Engineer: The target is an actinomycete UvrD-like helicase C-terminal domain-containing protein: MRSSGIVPWDLAVTPTALTDATVQAVQRLQQRWSSGTVGVIAPEARIAGLRAALNSVPVLTATQFKGLEWDATVLVDPDGIAGEPRGWNGLYVALTRCTQELGQIRVV

The starting design is a 65-residue minibinder: SNYWRALFPNPALYLIFKSILKRELKEGRAAYERGAKKLRDVLKEERPDFSEEYFERFLREVEND

Where do they meet?

Analyst: The binder's second and third helices gather around the target's helical residues Trp88, Tyr92 and Leu95, with the charged Asp79 and Arg86 nearby. All structures and outcomes here are model predictions, so experiments might disagree. Each variant is compared with the template, the best design so far.

Engineer: True or false: I20R+R23Q is predicted to outperform the starting design.

Analyst: False, the two would tie. In the second helix, Gln23 gives up the salt bridge to target Asp79, while Arg20 forms one and still touches Trp88. Relocating the charge may even things out.

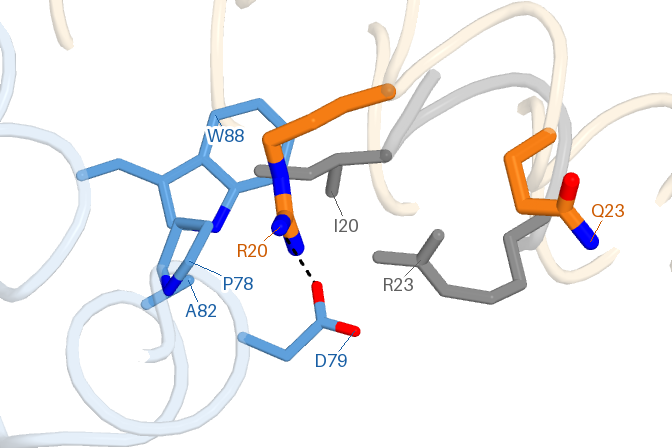
I20R+R23Q near target Asp79 and Trp88, with old side chains gray, new ones orange and target residues blue. These views use one predicted model apiece and draw its polar contacts as dashes; the text goes by what most predictions agree on, which may be fewer bonds.

Engineer: Is E24W an upgrade?

Analyst: Yes, a predicted upgrade, and it becomes the template. Glu24 touches only target Trp88. Tryptophan also reaches Ala82 and Gly83 and hydrogen-bonds to Asp79. A broad ring with a hydrogen-bond donor probably suits this acidic neighborhood better than another negative charge.

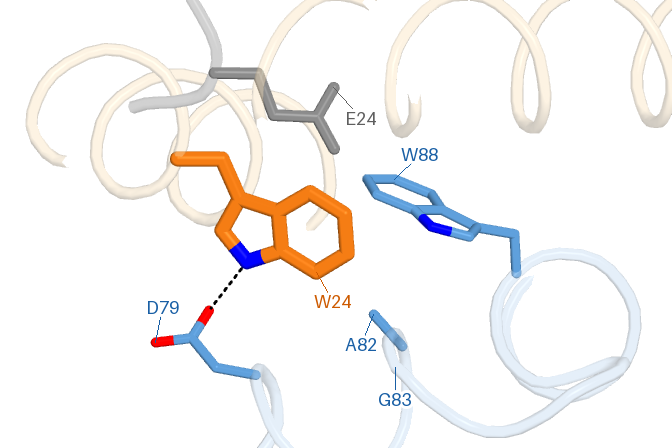
E24W with target Asp79, Ala82, Gly83 and Trp88.

Engineer: Is binding impaired by L13I+K38R?

Analyst: Not at all; predicted binding is enhanced, and both substitutions join the template. Position 13, in the second helix, keeps target Leu95 and trades Tyr92 for Thr96. Arg38, in the third, lies against Trp88 as lysine does. Binder Ser19 and Arg23 gain hydrogen bonds to Gln104, but neither substitution can be credited alone.

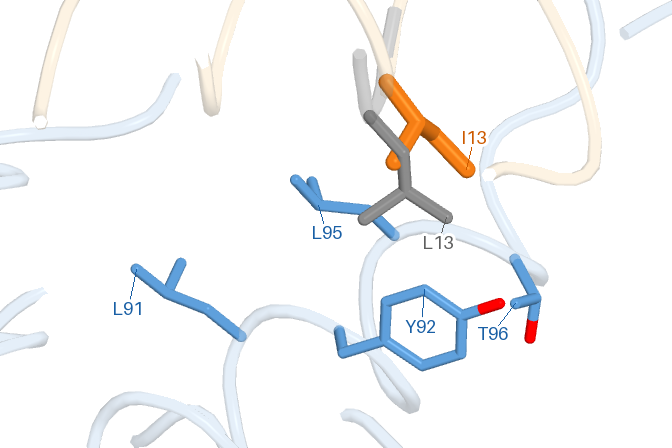
L13I with target Tyr92, Leu95 and Thr96.

Engineer: So if I introduce R23S+W24N, does binding go down?

Analyst: Yes, it is expected to drop. Ser23 replaces the salt bridge to target Asp79 with a hydrogen bond and loses Gln104. Asn24 only grazes Trp88, giving up Asp79 and Ala82. Either shortening could be responsible.

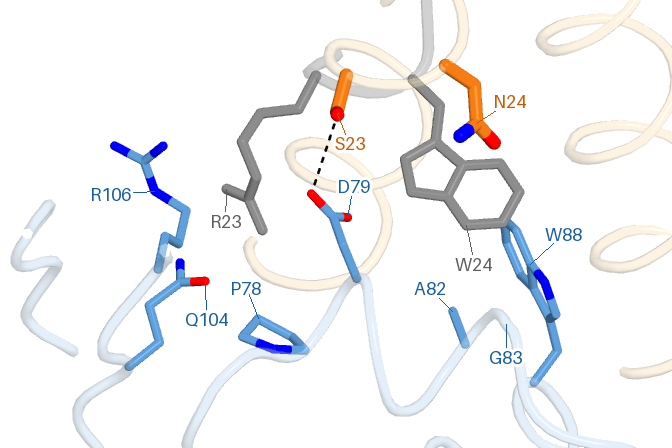
R23S+W24N with target Asp79, Ala82, Trp88 and Gln104.

Engineer: What's your best estimate: does L21F strengthen, weaken or preserve binding?

Analyst: It weakens it greatly, by this estimate. Both side chains rest on target Trp88 from the second helix, but with phenylalanine, binder Leu39 loses Trp88 and Ile16 loses Leu95. The larger ring may disturb how the helices sit.

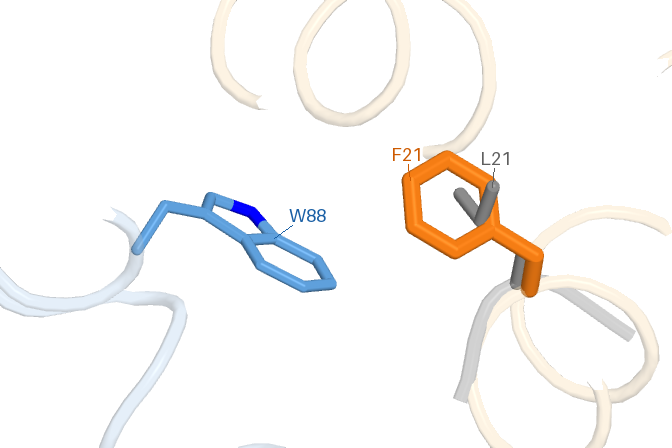
L21F beside target Trp88.

Engineer: True or false: A12M+G35W would outperform the template.

Analyst: False, it is predicted to do far worse. Ala12 touches target Met1 and Pro8, whereas methionine reaches Pro8 and Cys98 through Leu102. Trp35, in the third helix, covers Ala82 and Trp88, which glycine only brushes. Yet binder Leu21 loses Trp88 and Ile16 loses Leu95, so the added bulk may displace existing packing.

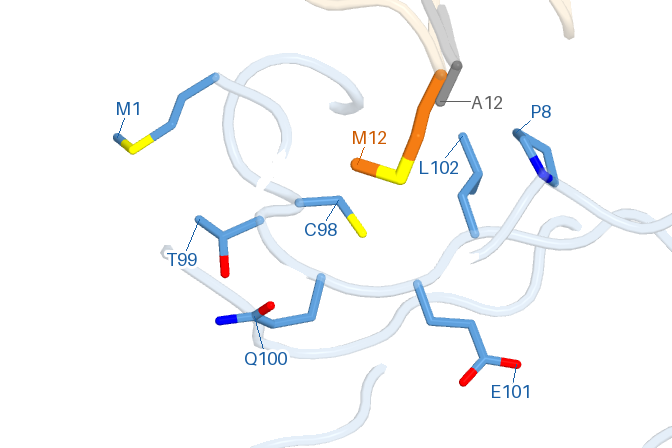
A12M with target Pro8 and Cys98 through Leu102.

Engineer: Is F17Y an upgrade?

Analyst: No, a large predicted downgrade. Tyrosine keeps this second-helix position's contacts with target Trp88, Leu91 and Tyr92, and adds hydrogen bonds to the backbone of Trp88 and Tyr92. Those may not repay the cost of fitting a hydroxyl into a snug, nonpolar spot.

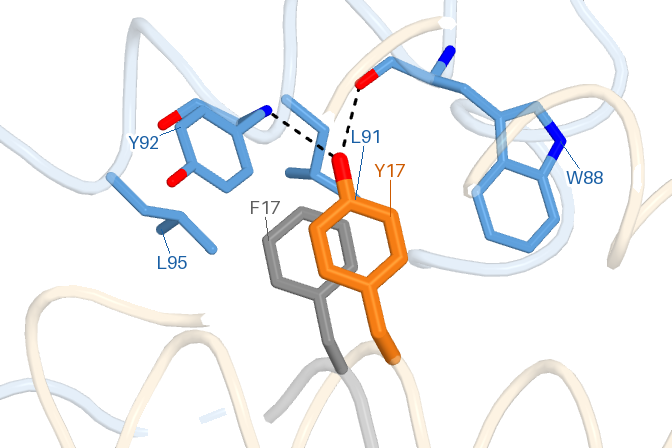
F17Y among target Trp88, Leu91 and Tyr92.

Engineer: Is binding impaired by A12F?

Analyst: No, the prediction has it preserved, and the template stays. Phenylalanine keeps target Met1 and Pro8 and adds Leu102, while binder Leu15 loses Pro8 and Ile16 loses Leu102. It seems mainly to take over its neighbors' contacts.

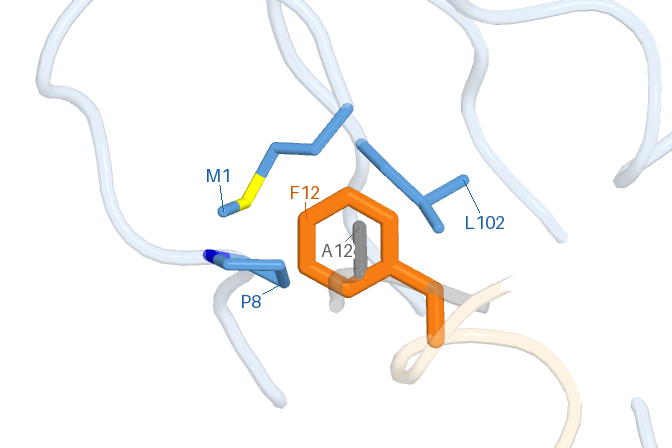
A12F with target Met1, Pro8 and Leu102.

Engineer: With I16E+L21M, does binding go down?

Analyst: Yes, predicted binding drops sharply. In the template, Ile16 lies against target Leu75, Leu95, Leu102 and Gln104, and Leu21 against Trp88. The variant cannot be placed reliably, so its contacts are unknown. A charge among leucines is a plausible cause, though Met21 may contribute.

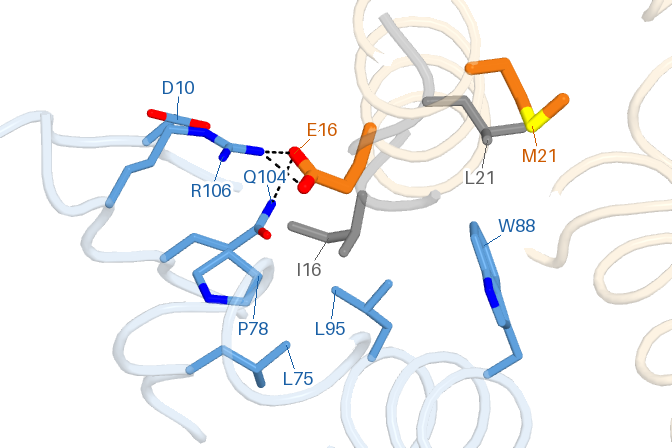
I16E+L21M with target Leu75, Trp88, Leu95 and Gln104.

Engineer: Would you estimate that L43Y strengthens, weakens or preserves binding?

Analyst: Weakens, by this estimate. Leu43 sits against target Tyr92 from the third helix, while tyrosine hardly reaches it. The longer, flatter side chain probably fits this space less well.

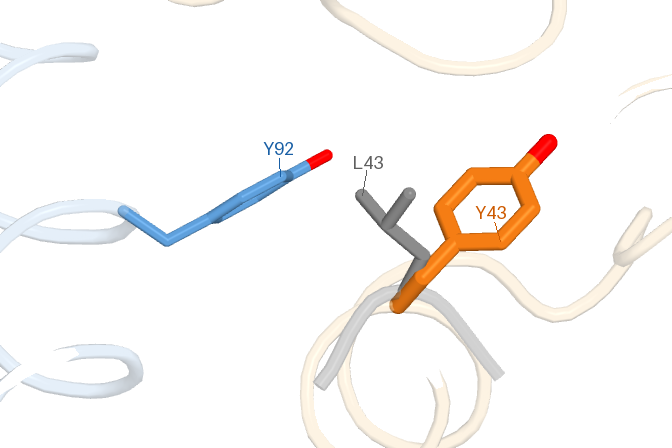
L43Y beside target Tyr92.

Engineer: True or false: L15I+F17W would beat the template.

Analyst: False, it is expected to fall far short. Position 15, in the second helix, still touches target Pro8, and Trp17 keeps phenylalanine's partners, but binder Ile16 loses Leu95. Crowding at 17 would fit the tyrosine result, although Ile15's share is unknown.

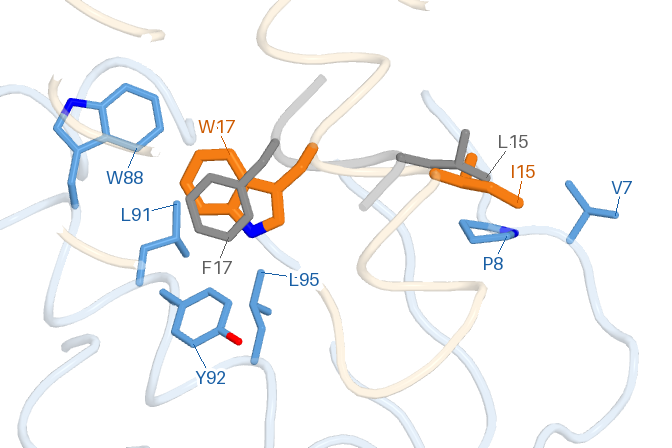
L15I+F17W with target Pro8, Trp88, Leu91 and Tyr92.

Engineer: Is W24H an upgrade?

Analyst: No, a predicted downgrade. Histidine keeps target Trp88 but loses Ala82 and the hydrogen bond to Asp79. The smaller ring apparently cannot span the same surface.

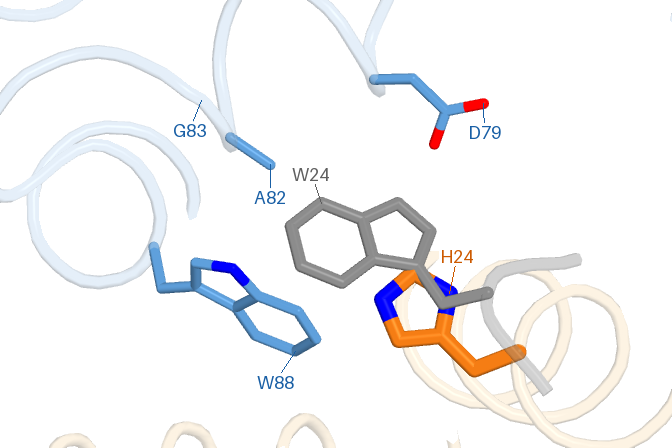
W24H with target Asp79, Ala82 and Trp88.

Engineer: Is binding impaired by V42T?

Analyst: No, modelled binding is enhanced, making this the template. In the third helix, threonine keeps valine's contacts with target Trp88 and Asn89 but loses Tyr92. Binder Ile20 and Trp24 gain packing against Asp79. A hydroxyl may suit the polar Asn89, though the contacts don't clearly explain the gain.

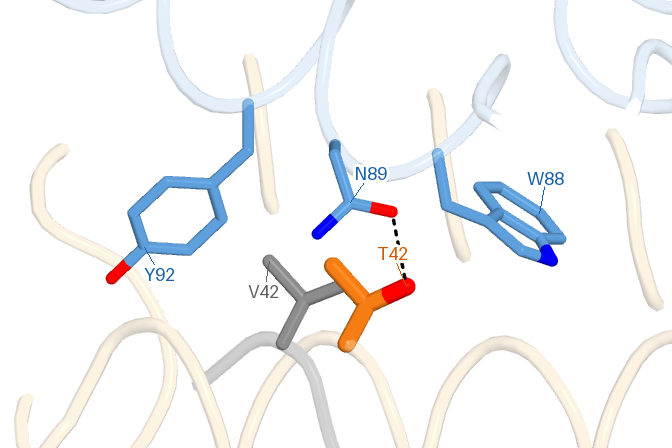
V42T with target Trp88, Asn89 and Tyr92.

Engineer: If I introduce R23M, does binding go down?

Analyst: Yes, steeply, in the prediction. Methionine rests on target Arg106 and removes the like-charge pairing there, but forfeits the salt bridge to Asp79. Binder Gly35 and Arg38 also lose hydrogen bonds. Unlike I20R+R23Q, nothing replaces the bridge, which suggests Asp79 needs a positive partner.

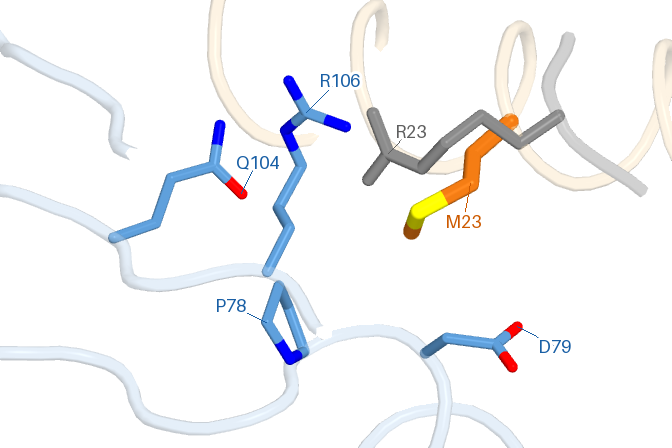
R23M with target Asp79 and Arg106.

Engineer: And your estimate for F8M+I13T: stronger, weaker or preserved?

Analyst: Preserved, by this estimate, so the template stands. Loop position 8 only skims target Tyr92 either way. Thr13 keeps Leu95 but loses Tyr92, while binder Ile16 regains Leu95, perhaps compensating.

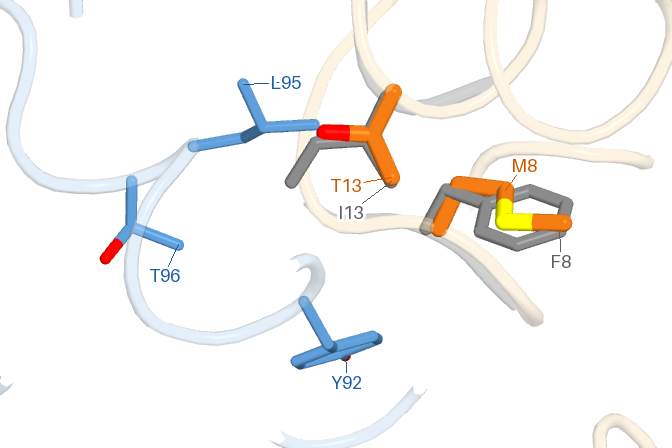
F8M+I13T with target Tyr92 and Leu95.

Engineer: True or false: E46S would outperform the template.

Analyst: False, a predicted tie. Serine touches target Tyr92 from the third helix just as glutamate does, so the charge seems dispensable.

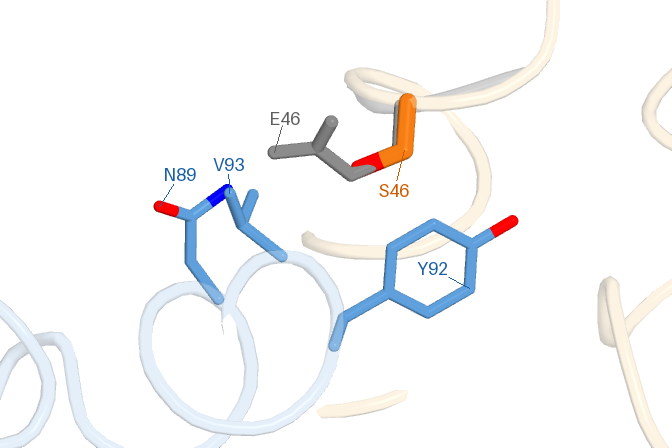
E46S with target Asn89, Tyr92 and Val93.

Engineer: Which design comes out best?

Analyst: The one carrying L13I+E24W+K38R+V42T, with a confidently modelled interface and far better predicted binding than the start: SNYWRALFPNPAIYLIFKSILKRWLKEGRAAYERGAKRLRDTLKEERPDFSEEYFERFLREVEND

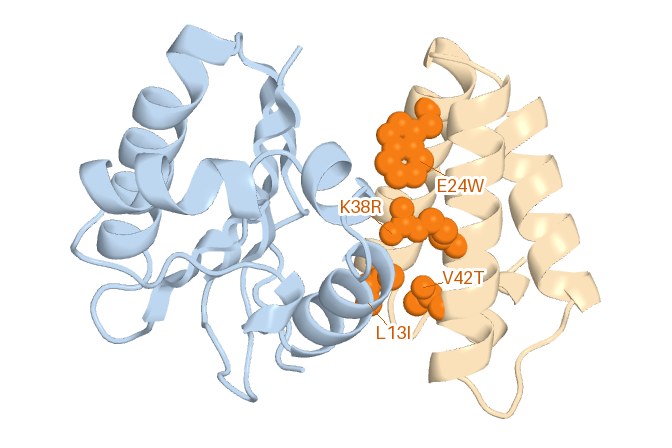
The final complex, target pale blue and binder pale orange, with side chains that differ from the start as orange spheres.

Engineer: So what does this target want from a binder?

Analyst: The predictions favor closely fitted nonpolar side chains around target Trp88 and Tyr92: binder Phe17, Leu21 and Leu43. They also favor keeping Ile16 against the target's leucines, though that position only changes as part of a pair.

Near target Asp79, they favor a large aromatic, binder Trp24, and a salt bridge, supplied by Arg23 or apparently by arginine at 20. Beside Asn89, threonine at 42 beats valine. Ile13 and Arg38 earn their place together, while positions 8, 12 and 46 look more tolerant.

They argue against larger rings at 17, 21 and 43, smaller side chains at 24, leaving Asp79 without a positive partner, and probably charge at 16. Extra contacts are no guarantee of better predicted binding, especially when existing packing is lost.